# Nanobody design against a gammaproteobacterial metallopeptidase

The target is a metallopeptidase from Gammaproteobacteria: MIAQLTAEQEQLVIDETARYIQLANSLLSTDYQVIPVKFDLTGHTIGMYKRSREQILIRYNALIFSKYFKQNLQQTVPHEVAHYIIDKQFSKKKVLPHGPEWRAMMQQFGAKASRTAQYDLSDIPKRRYSTVPYRCDCQTHQLGVRRHNKVVQRKTNYFCRQCGELLKAV

Starting nanobody (both chains are numbered sequentially): QVQLVESGGGLVQSGDSLRLSCTASGRLSDFLYLGWYRQAPGKRRELVADIIGESVTDYADSVKGRFTISRDNTKDTVYLQMNSLKPEDTAVYYCNAALHFSPREYWGKGTQVTVSS

Structure prediction before any mutation:
Amino acid sequence: MIAQLTAEQEQLVIDETARYIQLANSLLSTDYQVIPVKFDLTGHTIGMYKRSREQILIRYNALIFSKYFKQNLQQTVPHEVAHYIIDKQFSKKKVLPHGPEWRAMMQQFGAKASRTAQYDLSDIPKRRYSTVPYRCDCQTHQLGVRRHNKVVQRKTNYFCRQCGELLKAV
Amino acid sequence: QVQLVESGGGLVQSGDSLRLSCTASGRLSDFLYLGWYRQAPGKRRELVADIIGESVTDYADSVKGRFTISRDNTKDTVYLQMNSLKPEDTAVYYCNAALHFSPREYWGKGTQVTVSS
Repeated sequence: MIAQLTAEQEQLVIDETARYIQLANSLLSTDYQVIPVKFDLTGHTIGMYKRSREQILIRYNALIFSKYFKQNLQQTVPHEVAHYIIDKQFSKKKVLPHGPEWRAMMQQFGAKASRTAQYDLSDIPKRRYSTVPYRCDCQTHQLGVRRHNKVVQRKTNYFCRQCGELLKAV
Repeated sequence: QVQLVESGGGLVQSGDSLRLSCTASGRLSDFLYLGWYRQAPGKRRELVADIIGESVTDYADSVKGRFTISRDNTKDTVYLQMNSLKPEDTAVYYCNAALHFSPREYWGKGTQVTVSS
């Protein structure tokens, strides 16, 4: 059983996230704001920097953080802060998410610029995406909502890899 | 240049208690990560307990409920209270400290704890 993330653990993650933002501000002579943190990711995604029209925040997976707390504090937190900083620094340019700019920021944070996390997540439920059933003559397939929407919008078709027939919504 | 000095080890009998101390030559409050590790002869060094920040603690399964890590920033000292000691706890115990902006990490030289039957 994976213990729930405690309020003290959540606050420490929030504080460390803010510390990396302020470290970046010091290193770069900037004044980027500390952004909100939520612990609402599910499945096997560990962390995510999210930017949309409505909000800018960092999201963490509470179960994965609880299981590998120190490792995530040391690795995932600077990883996601680096995404925020690079997004702010290069907002009008296309840069690769884990490209040279991100890697340079990770080095300045004193964190490894590796994408690999060697966690055992077998006891953590995978995120279930909403799916829509489709069929061919040989079997039923589950298409993700994005693919289903493209079919409904007549933007594409999908075909069974075993029998080759067009997939039709059930 | 921070030095960590452990003390409080010794020879005790099964069931006894000991308190280990690790005193830092600098300000302990500068360290986000503090921990105690141990190494028995012929075994790998293993985490015994750590404390992150002021209150986030974790323990090896073999010591949960028996050992307690704590820090006192006014004395620049981290403690390991070891109760209900077992012969299996016999090891050299090492203090470890790290800043929140890894990779700077500091280790003490260790203190021997020997638990007889």

All structures and outcomes here are model predictions, and experiments might show something different.

Step 1. Binding under G53->F and S102->M is predicted to be severely impaired. Originally, G53 in CDR2 grazes target L12, and S102 in CDR3 grazes target F109 and G110. With the larger side chains, no reliable binding pose emerges. Crowding at either site could be responsible, and the starting design remains the incumbent.

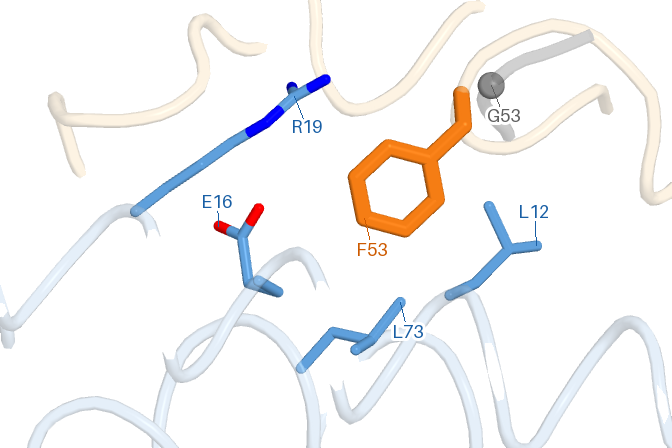
G53->F near target L12, E16, R19 and L73, with the old side chain gray, the new one orange and target residues blue. Each close-up shows one of several predicted models, with close polar atoms joined by dashes; a bond that most other predictions lack is treated as absent in the text.

Step 2. Carrying L32->Y and D50->P, the modelled complex appears far less stable than the incumbent. L32 in CDR1 lightly touches target L12, E16 and L73, while D50 in CDR2 just reaches target K70. The variant cannot be placed with confidence. Tyrosine may be too bulky, or proline may distort the strand leading into the loop.

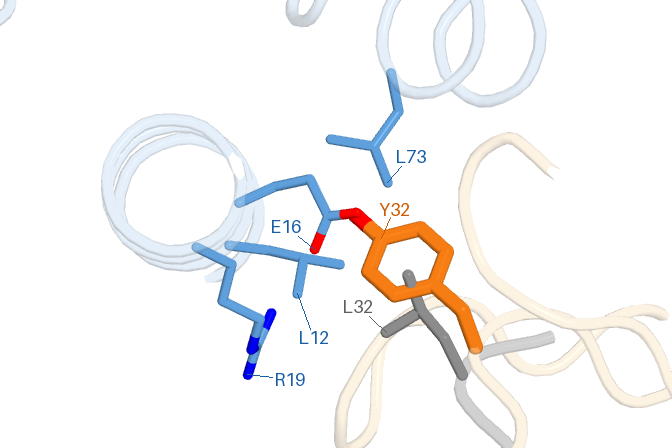
L32->Y laid onto the earlier pose, beside target L12, E16, R19 and L73.

Step 3. Predicted binding after H100->I is much worse than that of the incumbent. H100 in CDR3 rests against target R19, whereas the isoleucine variant has no dependable pose. A flat, polar ring probably suits this charged neighbor better than a branched hydrocarbon.

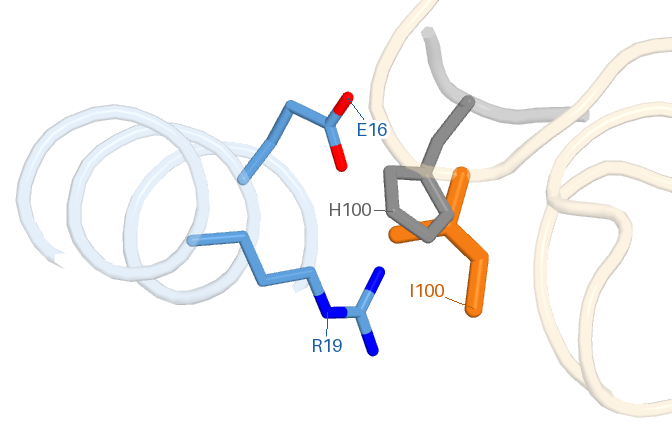
H100->I beside target E16 and R19.

Step 4. Binding under E54->K and F101->M is predicted to improve, and both replacements are kept. E54 has no steady contact, but K54 and its neighbor S55 gain backbone hydrogen bonds to target E8. M101 retains the phenylalanine's packing against target R19, Y20 and L23 and adds a backbone hydrogen bond to target E16. Binder I52 loses its packing on target L12. Removing a negative charge near E8 may help, as may methionine's flexibility, but their contributions cannot be separated.

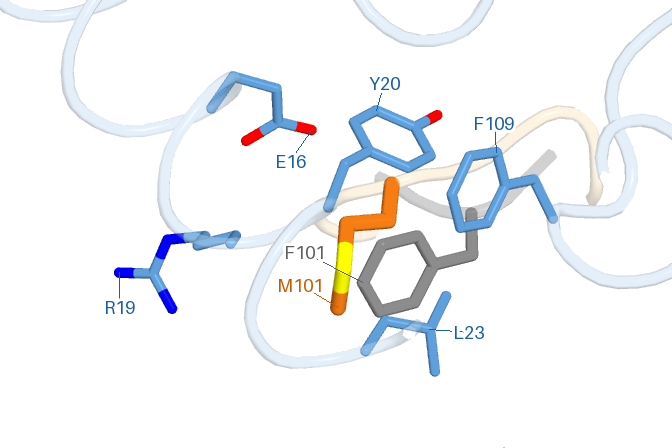
F101->M among target E16, R19, Y20 and L23.

Step 5. With S102->G, the modelled complex appears less stable than the incumbent. A faint contact with target Y20 gives way to faint ones with F109 and G110. Binder D50 gains a salt bridge to target K70, but M101 loses its backbone bond to target E16 and P103 comes off target G110. Glycine may leave CDR3 too loose to hold these neighbors in place.

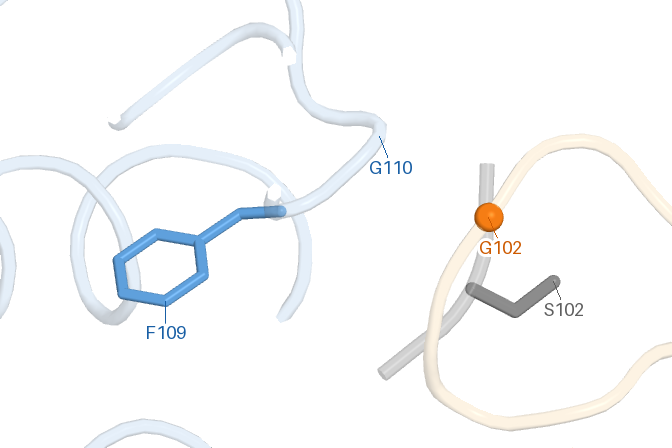
S102->G near target F109 and G110.

Step 6. Computed binding after G53->P and S55->R is far worse than the incumbent's. G53 skims target E8 and L12, and S55 hydrogen-bonds to E8 through both backbone and side chain. The variant finds no convincing pose. Although arginine could pair with glutamate, it may not fit where serine does, and proline may strain the turn.

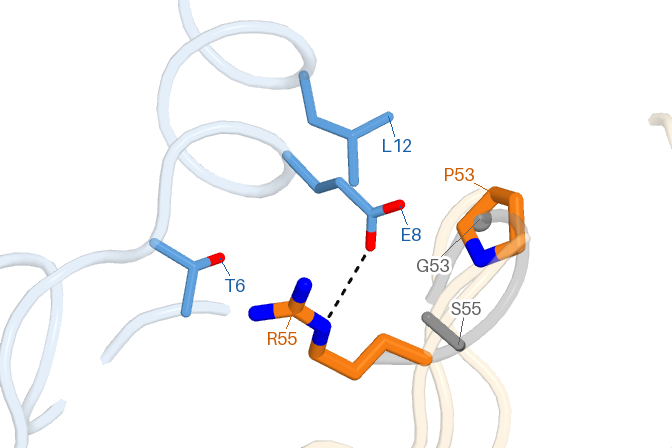
G53->P and S55->R near target T6, E8 and L12.

Step 7. Binding under Y33->L and P103->L is predicted to be impaired. L33 in CDR1 keeps the tyrosine's contacts with target K70 and Q74 but misses L73, while position 103 moves from target G110 to Q74. Binder M101 loses its bond to target E16 and its packing on Y20. These losses apparently outweigh new packing by binder L32 and I52 and a salt bridge from D50 to target K70.

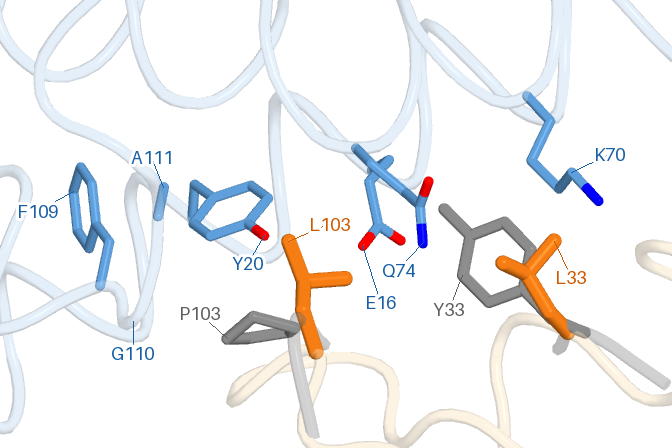
Y33->L and P103->L with target K70, Q74 and G110.

Step 8. Carrying K54->V, the modelled complex appears much less stable than the incumbent. K54 makes a backbone hydrogen bond to target E8, and with valine the pose becomes uncertain. Branching close to the backbone may disfavor this turn, and lysine's charge may be useful near the glutamate.

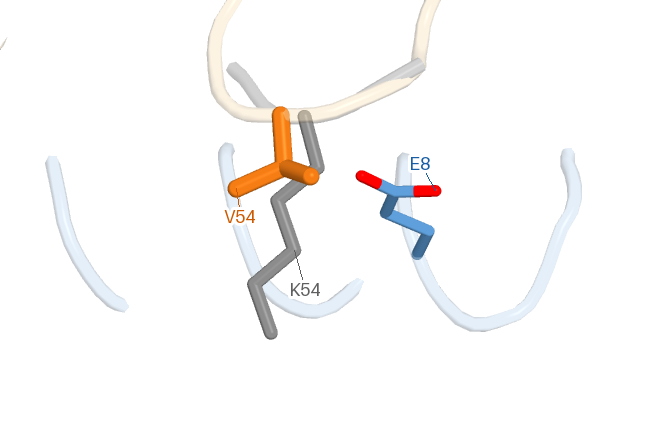
K54->V beside target E8.

Step 9. Predicted binding after H100->L and S102->R falls far below the incumbent's. H100 hydrogen-bonds to target E16 and R19 and lies against the latter, while S102 brushes target Y20. No trustworthy pose remains. Leucine cannot form histidine's side-chain bonds, which fits step 3, though the arginine may also contribute.

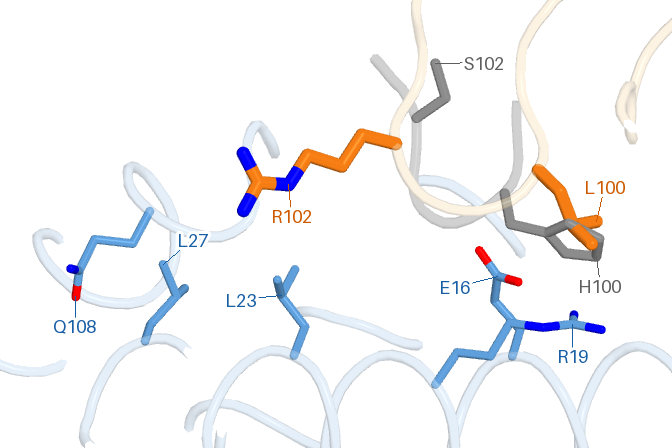
H100->L and S102->R near target E16, R19, L23, L27 and Q108.

Step 10. Binding under G53->E and K54->N is computed to be greatly impaired. In the incumbent, G53 sits lightly against target E8 and L12, and K54 bonds to E8. The variant has no well-defined placement. Together the replacements make CDR2 more negative beside a glutamate, so repulsion is plausible, as is crowding.

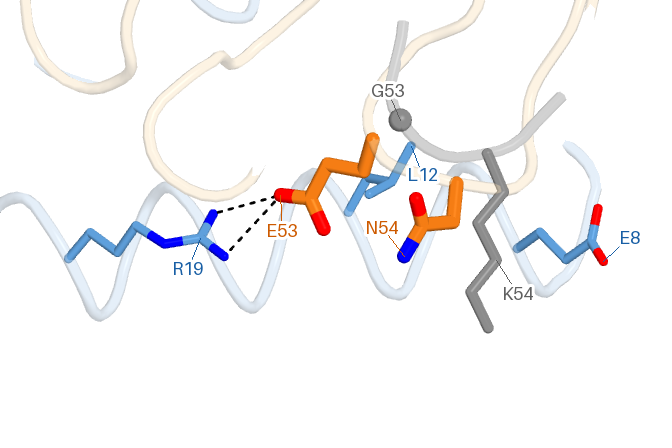
G53->E and K54->N with target E8, L12 and R19.

Step 11. With S55->R and S102->G, the modelled complex appears far less stable than the incumbent. S55 bonds to target E8 and S102 grazes target Y20, but the variant's contacts cannot be assigned reliably. Since S102->G alone costs less in step 5, the arginine probably does the additional harm by removing serine's short-range hydrogen bond.

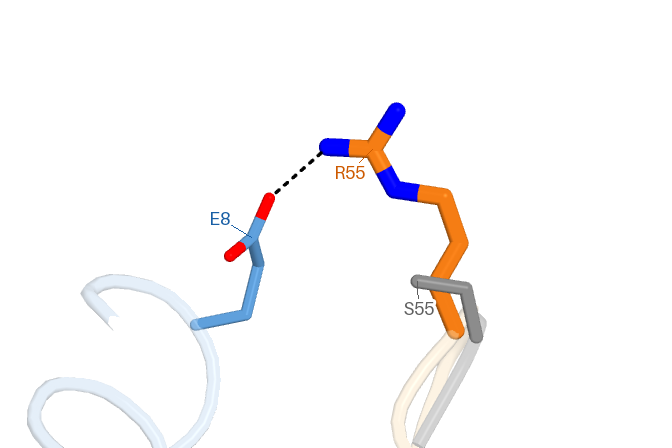
S55->R beside target E8.

Step 12. Binding after G53->Y is expected to be much worse than that of the incumbent. Glycine only just touches target E8 and L12, yet tyrosine alone leaves no credible pose. Every variant lacking this glycine fares similarly, suggesting that the turn needs its small size or backbone freedom.

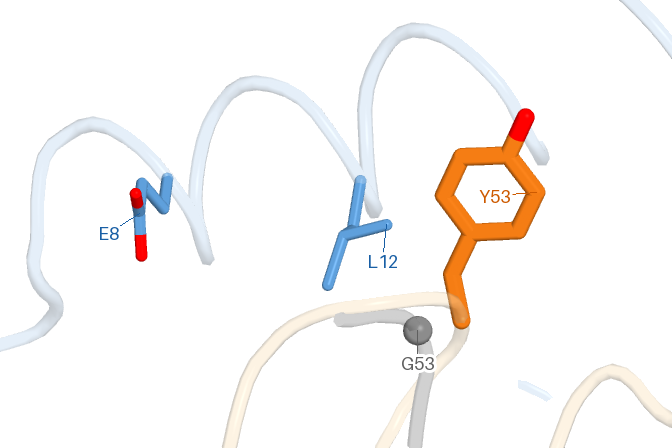
G53->Y near target E8 and L12.

Step 13. Binding under A98->G and S102->N is predicted to improve, and this variant becomes the incumbent. N102 turns a glancing contact with target Y20 into a backbone hydrogen bond, while position 98 in CDR3 has no steady contact before or after. Binder L32 settles against target E16 and L73, and Y33 trades packing on target L73 for a hydrogen bond to Q74. Binder I52 comes off target K70, and K54 loses its bond to target E8. The loops seem to readjust, and either replacement could be the cause.

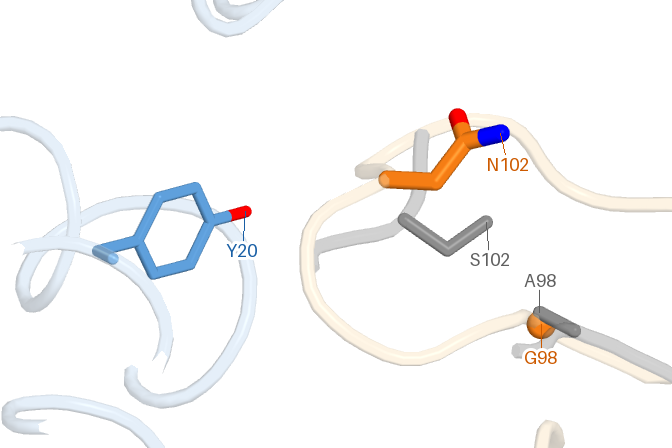
A98->G and S102->N with target Y20.

Step 14. Carrying I52->V and N102->D, the modelled complex appears about as stable as the incumbent, which is retained. V52 in CDR2 still leans on target F69, and D102 keeps the backbone bond to target Y20, although Y33 loses its bond to target Q74. Both new side chains resemble the old in shape, which may explain the tolerance.

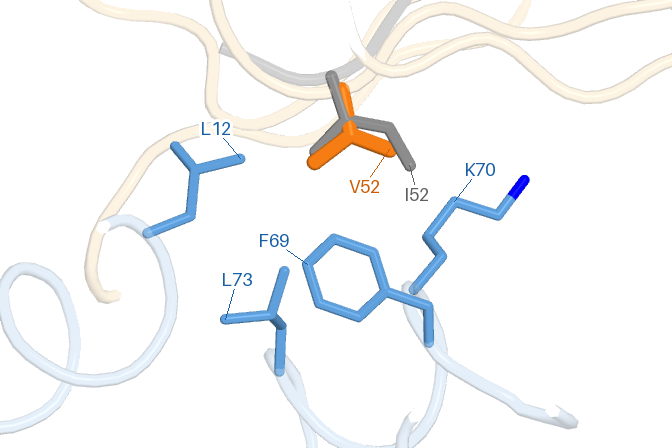
I52->V among target L12, F69, K70 and L73.

Step 15. Predicted binding after I52->D is far worse than the incumbent's. Isoleucine lies against target F69, whereas aspartate yields no reliable pose. Burying a charge against this aromatic ring is probably costly, even with target K70 nearby.

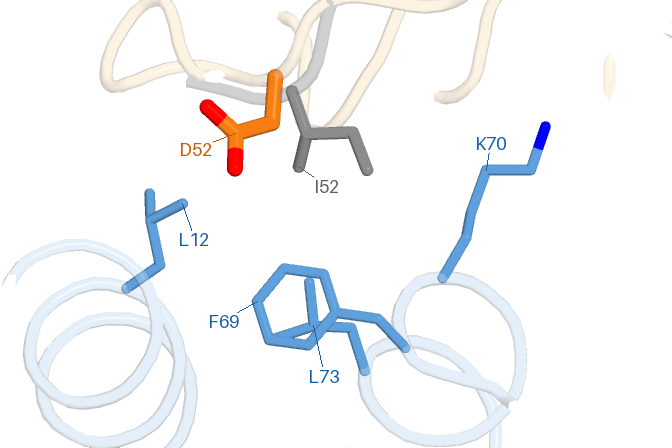
I52->D laid onto the earlier pose, near target L12, F69, K70 and L73.

Step 16. Binding under M101->L is predicted to be impaired. Leucine still contacts target R19, Y20 and L23, but the backbone bond to target E16 disappears. Binder N102 also loses its bond to Y20, and binder L32 its packing on E16. Unbranched methionine may let the loop backbone approach more favorably.

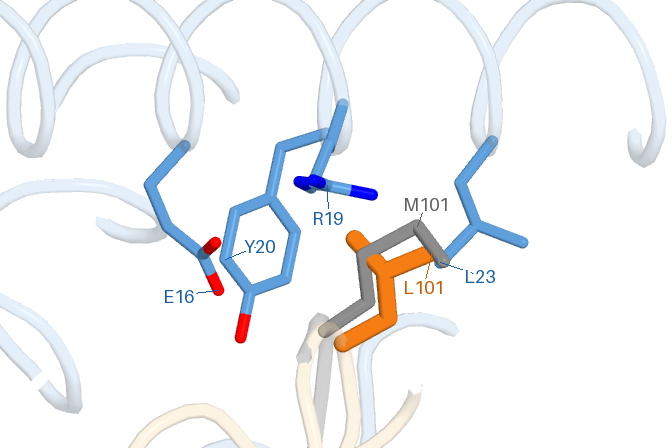
M101->L among target E16, R19, Y20 and L23.

Step 17. With P103->E, the modelled complex appears more stable than the incumbent, and the replacement is kept. Proline lies against target Q74, G110 and A111, with a backbone bond to Q74. Glutamate instead forms a salt bridge with target R19, and the pose shifts. Binder I52 returns to target K70, and K54 and S55 make backbone bonds to target E8. Binder L32 loses its packing, and Y33 its bond to target Q74. The gain plausibly reflects both the charge pair and the reseated CDR2.

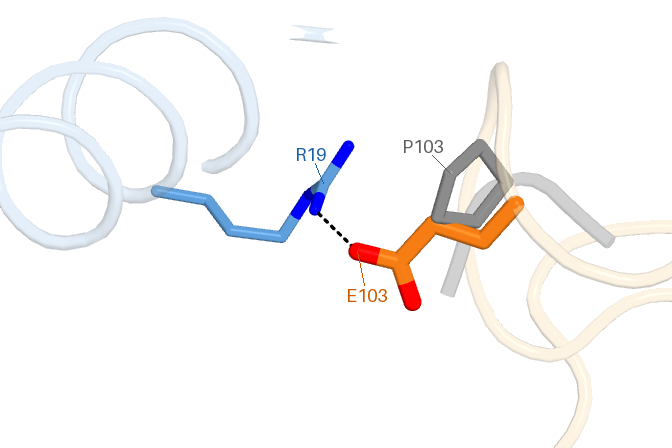
P103->E beside target R19, with the old binder laid onto the new pose.

Step 18. Computed binding after L32->I and N102->E is much worse than that of the incumbent. I32 loses the leucine's light contact with target L12 and E16. N102 hydrogen-bonds to target Y20 and the Q74 backbone and rests on G110 and A111. Of these, E102 keeps only the Y20 bond, while pairing with target R19 and approaching the like charge of target E16. Binder E103 and M101 lose their bonds to R19, although D58 gains a salt bridge to target K70. Repulsion and competition for R19 are likely causes, but I32 may share the blame.

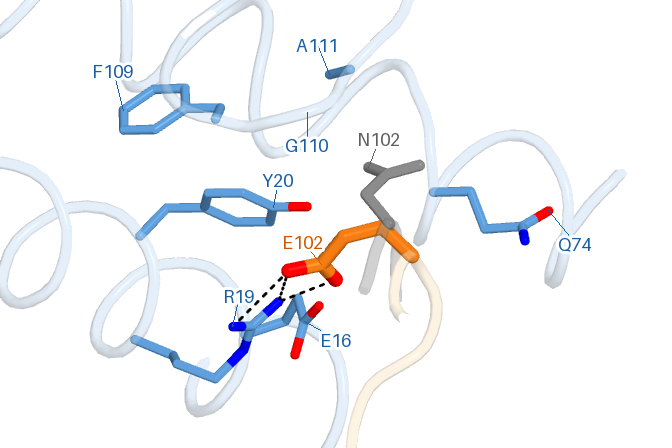
N102->E among target E16, R19, Y20, Q74, G110 and A111.

The best design is that of step 17, which carries E54->K, A98->G, F101->M, S102->N and P103->E and is predicted to bind far better than the start: QVQLVESGGGLVQSGDSLRLSCTASGRLSDFLYLGWYRQAPGKRRELVADIIGKSVTDYADSVKGRFTISRDNTKDTVYLQMNSLKPEDTAVYYCNAGLHMNEREYWGKGTQVTVSS

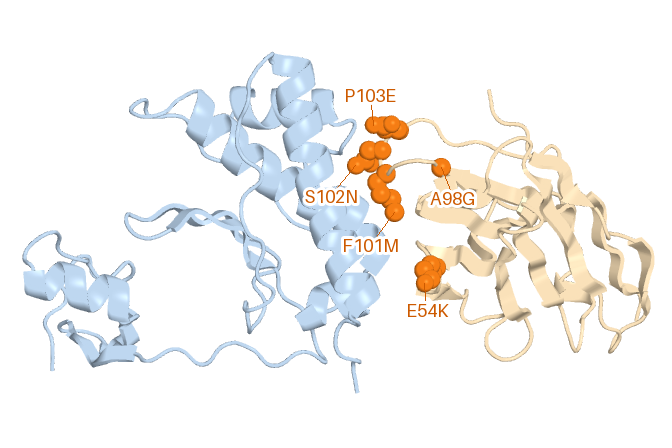
The final complex, with the target pale blue, the binder pale orange and side chains that differ from the start as orange spheres.

The predictions favor a binder that grips the target's helices mainly through CDR2 and CDR3, with Y33 of CDR1 resting on target K70. In CDR2, they favor a hydrophobic side chain at 52 against target F69 and K70, glycine at 53, and lysine at 54 and serine at 55 bonding to target E8. Alongside these, D50 pairs with target K70, and V56 covers target E8, Q9 and F69.

In CDR3, they favor histidine at 100 against target R19 and a glutamate at 103 pairing with the same arginine. Position 102 suits a short polar residue that bonds to target Y20. Position 101 suits flexible methionine, which in the final pose lies against target K70, L73 and Q74 while its backbone bonds to R19 and Y20. The predictions argue against replacing G53 and against valine at 54, arginine at 55, aspartate at 52, aliphatic residues at 100, leucine at 101 and glycine at 102. More tentatively, they also disfavor a glutamate at 102, close to target E16.